Researcher: A valine in one of the target's strands offers its backbone to a nanobody's CDR3 loop. The target is glucosamine 6-phosphate N-acetyltransferase from the plant order Poales.

Target sequence: MTQTQACFADLATLGDNHYVGVIEDPVSGRILASGSVLIERKFIRGGCKVGHIEDVVVDKAARRIHLGQRIVDHLVHYAKTIGCYKVILDCKPDLRGFYKKCGFVESNVQMALYF

Starting nanobody: QVQLVESGGGLVQAGGSLRLSCAASGSNFIIALMGWYRQAPGKQRELVAVITSKGRTRYADSVEGRSTISSDNAKNTVYLQLSSLKPEDTAVYYCNAIVKGPGAGMEFDSYWGQGTQVTVSS

The two are predicted to dock like this:
């Protein structure tokens, strides 16, 4: 498999292994909230799935309460529907309270190495 | 703060193709998501396609299989390739960017281009 073919296969797999959820304003069609779920398939006997929520954003001009919770709830529901046994995410410390209200608990620490 | 400039619209025969471009410029911004919307005469604006900064995409049902959204992150530019065009695709196409400031939590501001006309003749 050439480098180009490997890249294409990865993109096709990502197309099957990710979901972009949006909340739209019904009048203007504009996105009021968005977030993504990346589906990780474990290489453990049984093939368990884990959903990774990322890129949760909420329009600051929209004054509706709970838009953040609504988009997160939507992504969690999607992950459950496709068979994930858990959903995880990383967030800045000041968002811990928000995600706790969404039903998440602190579990681990992310470590990053930048190049 | 952020300016969006669309290009690539025009008149095309049914069954034809067009590539729309949207270039983002400005200072001190992070684009979380870019997308294309369209508004046909007498209709409400509808989402066509979005692409995240990580390349994840979502398409409206009406254009799935006939469109491809892509990005060139080095140029802060997003493209929408439309193919197998139908007269029903006639609309003004608007570029949208969802932008976060440095240090922002989840909150974003939304920016819009001026729109580019696509007309599909039968």
């Amino acid at each position: 498999m050439t480098q180009t073919q490997a890249c294409f296969a990865d993109l096709a797999t990502l197309g099957d292994n990710h979901y972009v959820g949006v909340i739209e304003d019904p009048v203007s069609g504009r996105i009021l909230a968005s977030g993504s779920v990346l589906i990780e398939r474990k290489f453990i006997r049984g093939g368990c799935k884990v959903g990774h929520i990322e890129d949760v954003v909420v329009d600051k001009a929209a004054r509706r309460i709970h838009l953040g919770q609504r988009i997160v709830d939507h992504l969690v529901h999607y992950a459950k529907t496709i068979g994930c046994y858990k959903v995880i995410l990383d967030c800045k410390p000041d968002l811990r309270g928000f995600y706790k209200k969404c039903g998440f608990v602190e579990s681990n620490v992310q470590m990053a190495l930048y190049f | 703060q952020v300016q969006l400039v669309e290009s690539g619209g025009g008149l095309v025969q049914a069954g034809g193709s067009l590539r729309l471009s949207c270039a983002a410029s400005g200072s001190n911004f992070i684009i979380a998501l870019m997308g294309w919307y369209r508004q046909a005469p007498g209709k409400q604006r509808e989402l066509v396609a979005v692409i995240t900064s990580k390349g994840r995409t979502r398409y409206a049902d009406s254009v799935e299989g006939r469109s491809t959204i892509s990005s060139d992150n080095a140029k802060n530019t997003v493209y929408l390739q439309l193919s197998s065009l139908k007269p029903e695709d006639t609309a003004v196409y608007y570029c949208n960017a969802i932008v976060k400031g440095p240090g922002a939590g989840m909150e974003f501001d939304s920016y819009w281009g001026q729109g580019t006309q696509v007309t599909v003749s039968s």

How do the two meet?

Modeller: All the structures and binding outcomes here come from computation, and none from experiment. With each chain numbered sequentially, that valine is the target's Val58, hydrogen-bonded to the backbone of the binder's Met106 and Phe108. CDR2 lies along target residues His18 to Val22, and the framework meets the loop around the target's Arg30.

Researcher: The first variant is T52N. The binder's Thr52, in CDR2, only grazes the target's Val20 and Ser36. What happens?

Modeller: It is expected to hurt. Asparagine keeps those faint contacts and brushes the target's Asp55, perhaps bringing a polar amide into the interface without a good partner.

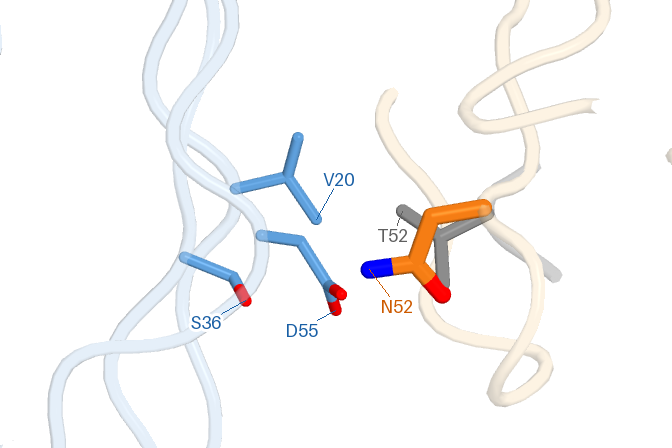
T52N near Val20, Ser36 and Asp55, with the old side chain gray, the new one orange and target residues blue. Here and below, any dashes link polar atoms that lie close in one sampled model; only those that persist from model to model count as bonds in the text.

Researcher: What about R58V? This CDR2 arginine hydrogen-bonds to the target's Tyr19 and Val20 backbone, and rests against Val20 and Val22.

Modeller: That is expected to hurt badly, and the binder can no longer be placed reliably. A valine side chain is short and cannot donate hydrogen bonds, which probably explains the loss.

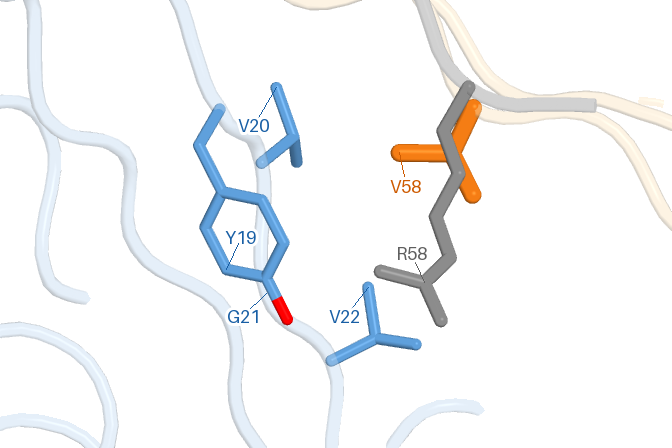
R58V beside target residues Tyr19 to Val22.

Researcher: And T57S/A104D? In CDR2, the binder's Thr57 makes a backbone hydrogen bond to the target's His18. In CDR3, Ala104 skims the target's Lys92.

Modeller: The pair is expected to hurt. Serine keeps the backbone bond. The new aspartate reaches Lys92 but also approaches the target's Asp94, so charge repulsion may contribute, though the two mutations cannot be separated.

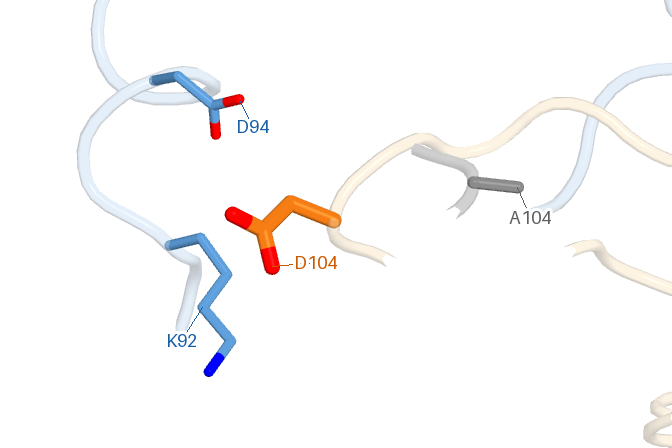
A104D near the target's Lys92 and Asp94, with the old binder laid onto the new pose.

Researcher: Take A104D/F108N. Besides Ala104's light touch on Lys92, this involves the binder's Phe108, which lies against the target's Leu32, Val57, Val58 and Asp59, with backbone bonds to Val58 and Lys60.

Modeller: This too is expected to hurt. Asp104 makes a backbone hydrogen bond to Lys92, and Asn108 keeps the backbone pairing but loses the ring's packing. Uncovering a largely hydrophobic patch is a plausible cost, although the aspartate may share the blame.

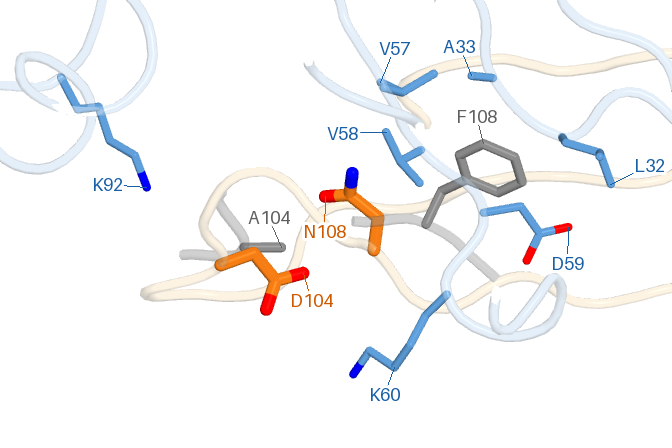
A104D/F108N with the target's Leu32, Val57 to Lys60, and Lys92.

Researcher: How does T52N/F108N fare, changing both the threonine near the target's Val20 and the ring over its Val57?

Modeller: It is expected to hurt severely, with no dependable binding geometry. The drop exceeds that for T52N alone, suggesting that losing the ring adds to the damage.

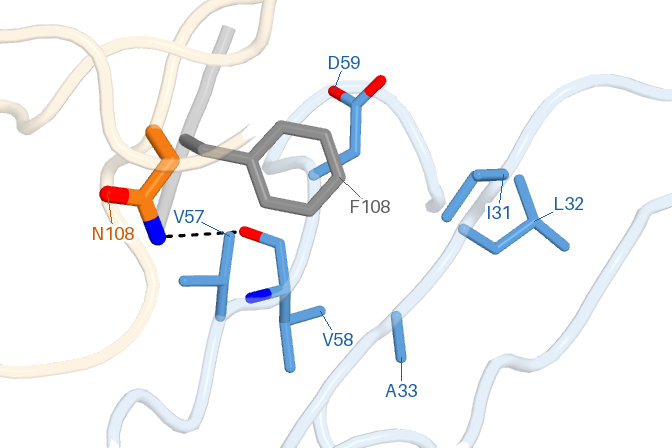
F108N among target residues Ile31 to Ala33 and Val57 to Asp59.

Researcher: Next is R56V/G101D. The binder's Arg56, in CDR2, touches the target's His18 and forms a salt bridge with its Glu54. Gly101, in CDR3, has no lasting contact.

Modeller: Together they are expected to help, and this becomes the working design. The binder's Val56 gives up the salt bridge but nestles against the target's His18, Tyr19 and Val20. Elsewhere, the binder's Thr52 settles on Val20, Lys54 meets Leu38, and Gly103 makes a backbone bond to Lys92, while Arg58 leaves Val22. Closer nonpolar packing may be the reason. Asp101 stays clear of the target, but it could influence the loop's shape.

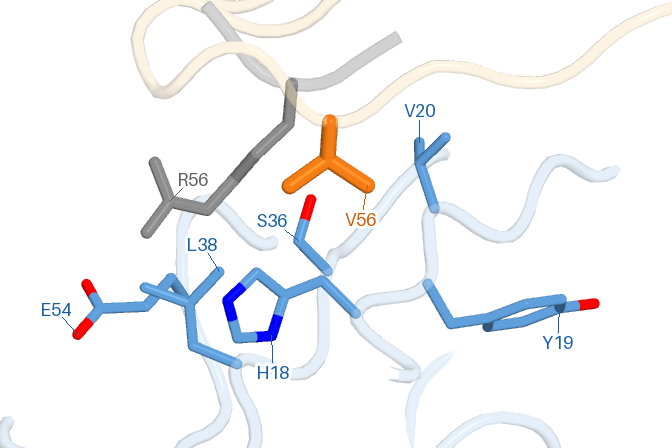
R56V with the target's His18 to Val20, Ser36, Leu38 and Glu54.

Researcher: Then V56Y replaces that binder valine on His18, Tyr19 and Val20 with a ring.

Modeller: Little change is expected, so valine stays. Tyrosine touches the target's His18 and Ser36. The binder's Arg58 regains Val22 while its Lys54 loses Leu38, and the exchanges seem to balance.

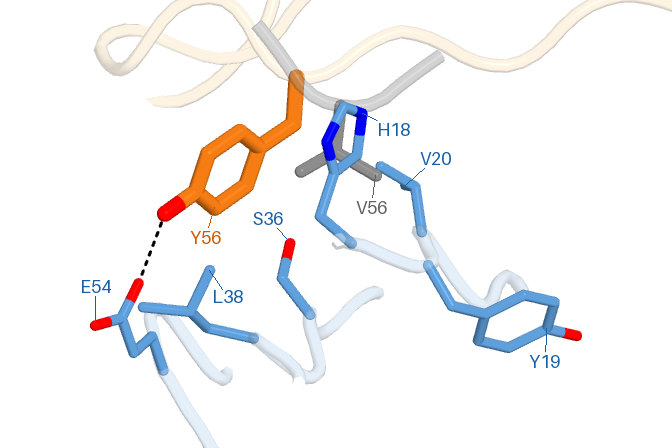
V56Y beside the target's His18 to Val20, Ser36, Leu38 and Glu54.

Researcher: What of L33F/M106F? The binder's Leu33, in CDR1, lightly brushes the target's Val20, Ile31 and Ser34. Met106 pairs with the Val58 backbone and reaches the target's Val56, Leu95 and Phe98.

Modeller: Expect this to hurt greatly, as no trustworthy complex emerges. Rigid rings may crowd spaces that suit more flexible side chains, but either mutation could be responsible.

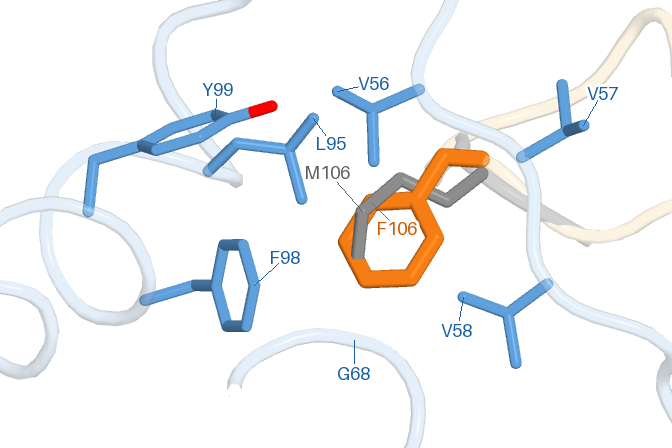
M106F near the target's Val56 to Val58, Leu95, Phe98 and Tyr99.

Researcher: And V56L, again at the binder valine facing the target's His18 to Val20?

Modeller: It is expected to make no real difference, and is not kept. Leucine contacts the target's His18 and Leu38, while the binder's Lys54 loses Leu38 and its Thr57 regains the backbone bond to His18. This position apparently accepts several hydrophobic shapes.

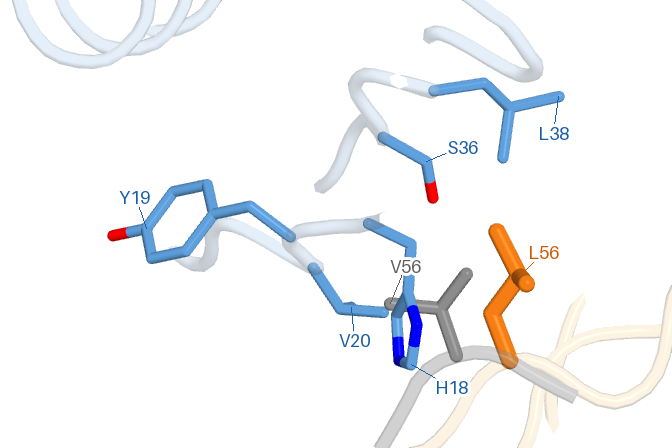
V56L with the target's His18 to Val20, Ser36 and Leu38.

Researcher: Consider I98L. In the working design, this CDR3 isoleucine makes only glancing contact with the target's Ile31 and Val57.

Modeller: The mutation is expected to help, and it is carried forward. Leu98 sits properly against Ile31, and the binder's Ala32 now meets Val57. Leucine is the same size but branches farther from the backbone, which likely fits this nonpolar surface better.

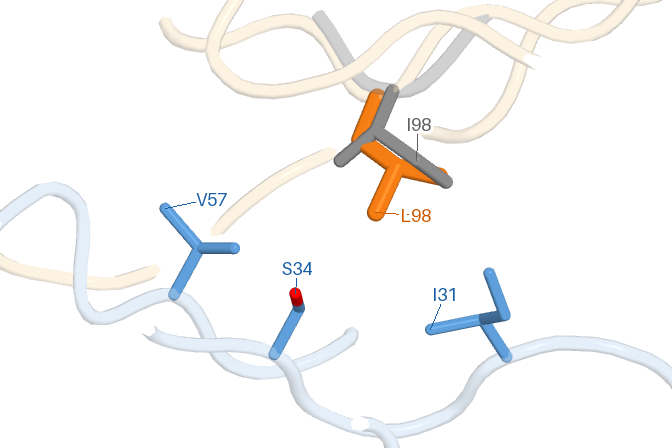
I98L near the target's Ile31, Ser34 and Val57.

Researcher: What does T52N do in this background, where the binder's Thr52 rests on the target's Val20?

Modeller: Here it is expected to be roughly neutral, and threonine is retained. Asparagine only skims the target's Val20, Ser36 and Asp55, while the binder's Lys54 gains contact with Glu54. That may compensate, and the earlier penalty seems to depend on the surrounding sequence.

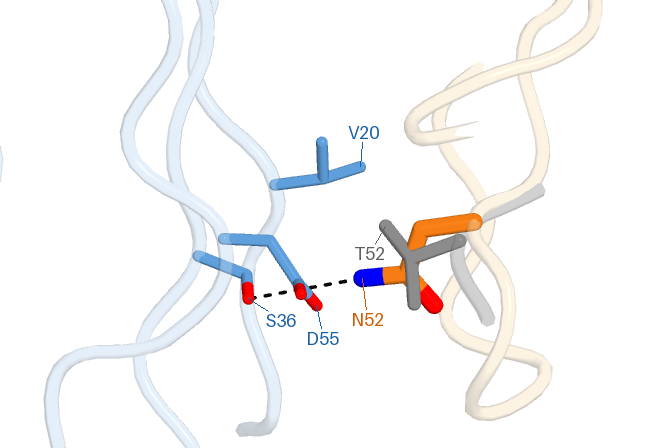
T52N beside the target's Val20, Ser36 and Asp55.

Researcher: Now A32V/S53R. The binder's Ala32, in CDR1, touches the target's Val57, and Ser53, in CDR2, hydrogen-bonds to its Asp55.

Modeller: This variant is expected to help and becomes the working design. Val32 covers both Asp55 and Val57. Arg53 finds no stable partner, and the binder's Lys54 loses its salt bridge to Asp55. The larger nonpolar side chain may outweigh those polar losses, though neither mutation appears alone.

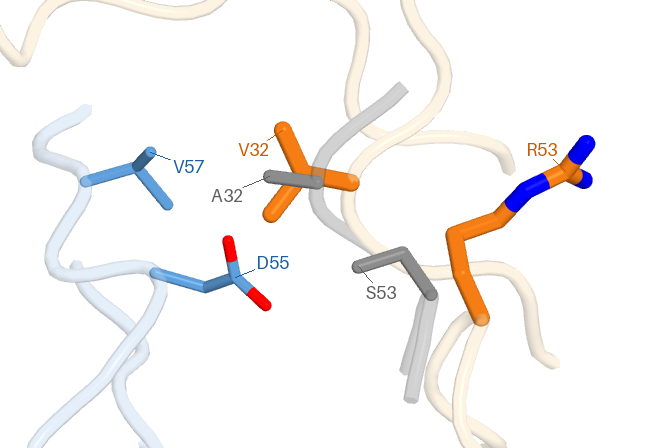
A32V/S53R with the target's Asp55 and Val57.

Researcher: How about M106L? The binder's methionine still pairs with the target's Val58 backbone and leans on its helical Leu95 and Phe98.

Modeller: Predicted binding is essentially unchanged, so methionine remains. Leucine preserves those interactions and adds the target's Val56. An aliphatic side chain of about this size seems sufficient.

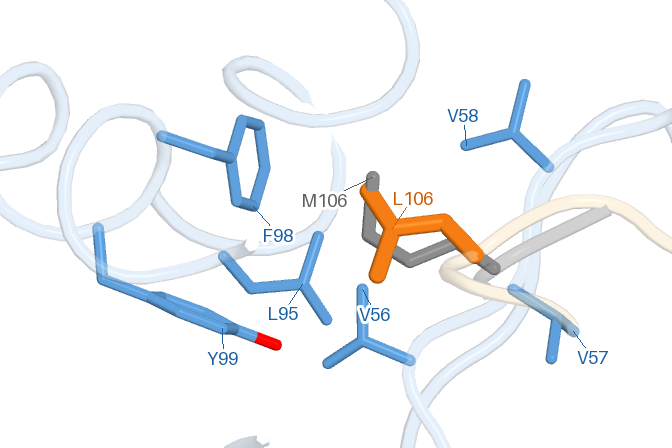
M106L among the target's Val56 to Val58, Leu95, Phe98 and Tyr99.

Researcher: Take V56I/F108P. The binder's Val56 lies on the target's His18 to Val20. Phe108 now covers Ile31, Leu32 and Val57 to Asp59, with its backbone bonds intact.

Modeller: These are expected to hurt heavily, leaving the binding mode uncertain. Proline removes both the aromatic ring and the backbone NH available for strand pairing. It is the likelier cause, given the tolerance at binder position 56, but isoleucine is not cleared.

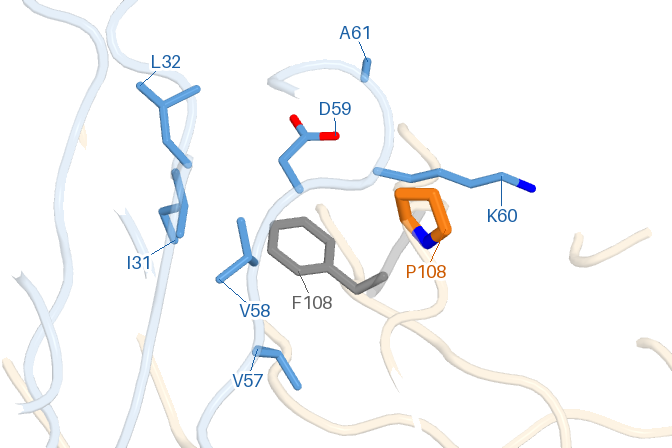
F108P near the target's Ile31, Leu32 and Val57 to Ala61, with the variant laid onto the earlier design's pose.

Researcher: And F108I/S110N? That changes the same ring, along with a CDR3 serine that grazes the target's Arg30.

Modeller: The combination is expected to hurt a great deal. Ile108 keeps the backbone bonds and touches the target's Val57 to Asp59, but misses Ile31 and Leu32. Asn110 meets Arg30 and hydrogen-bonds to Asp59, while the binder's Val32, Leu47 and Lys54 lose packing. Hydrophobicity without the ring's reach may be inadequate.

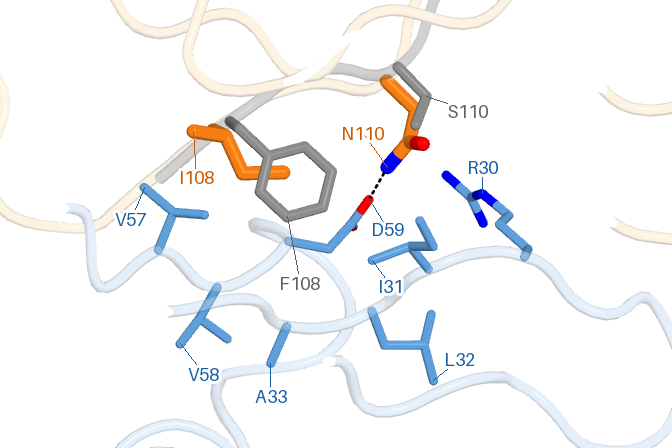
F108I/S110N with target residues Arg30 to Ala33 and Val57 to Asp59.

Researcher: What about K100R/F108N? The binder's Lys100, in CDR3, lies against the target's Val57, which Phe108 also covers.

Modeller: Again, it is expected to hurt sharply. The binder shifts, and its Arg100 and Arg53 form salt bridges with the target's Asp55. Asn108 holds the backbone bonds but packs only against Val57, and contacts with the target's His18, Glu24 and Leu38 are rearranged or lost. The new charge pairs apparently cannot replace that packing.

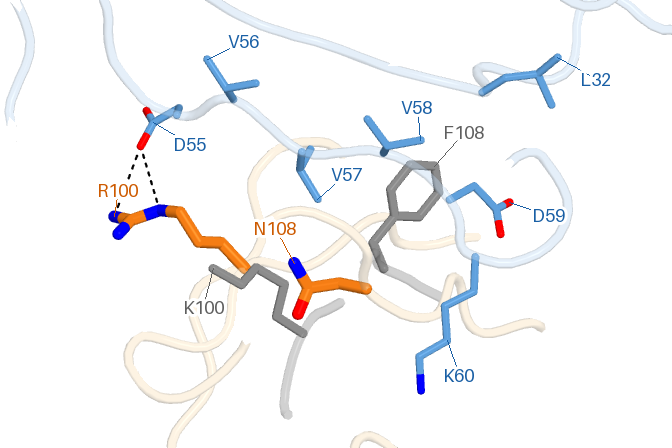
K100R/F108N with the target's Leu32 and Asp55 to Lys60.

Researcher: Then R58W/F108W, at the binder arginine bonded to the target's Tyr19 and Val20 and the ring spanning its Ile31 to Val57 patch?

Modeller: This is expected to hurt substantially, with no credible placement of the binder. Tryptophan probably cannot reproduce the arginine's hydrogen bonds and may be too bulky at 108. Since R58V alone is so damaging, losing the arginine could be explanation enough.

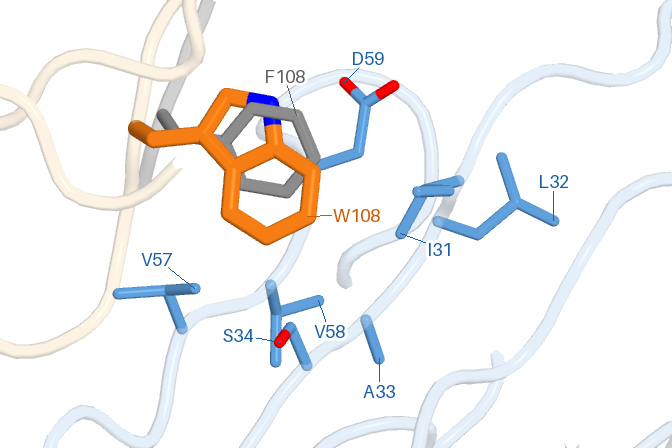
F108W near target residues Ile31 to Ser34 and Val57 to Asp59.

Researcher: Which design comes out best overall?

Modeller: The one carrying A32V/S53R/R56V/I98L/G101D. Its interface is modelled with confidence, and it is predicted to bind far better than the start.

Final nanobody: QVQLVESGGGLVQAGGSLRLSCAASGSNFIIVLMGWYRQAPGKQRELVAVITRKGVTRYADSVEGRSTISSDNAKNTVYLQLSSLKPEDTAVYYCNALVKDPGAGMEFDSYWGQGTQVTVSS

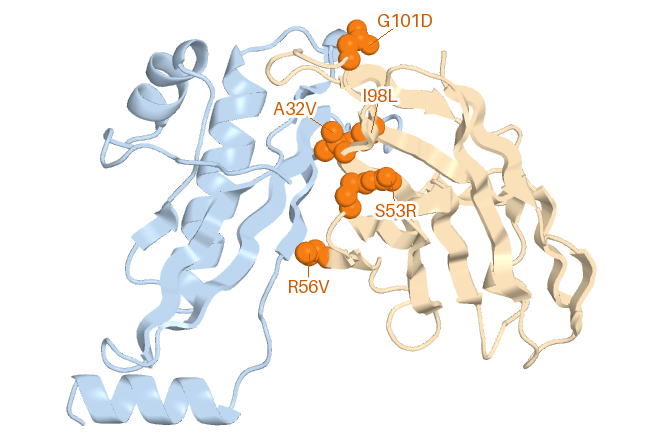
The final complex, with the target pale blue, the binder pale orange and side chains that differ from the start as orange spheres.

Researcher: So what does this target want from a binder?

Modeller: The predictions favor a CDR3 that pairs with the backbone of the target's Val58 and Lys60. Phenylalanine at binder position 108 covers the neighboring hydrophobic patch, and methionine or leucine at 106 reaches Leu95 and Phe98. In CDR2, they favor Arg58 for its hydrogen bonds to the target's Tyr19 and Val20, with valine, leucine or tyrosine at 56. Modest nonpolar side chains complete the fit: the binder's Leu98 on the target's Ile31 and, less certainly, its Val32 on Val57.

They argue against replacing the binder's Arg58 or Phe108, although every change at 108 comes with a second mutation. They also suggest caution with aspartate at 104, with paired aromatics at 33 and 106, and with trading close packing for extra salt bridges.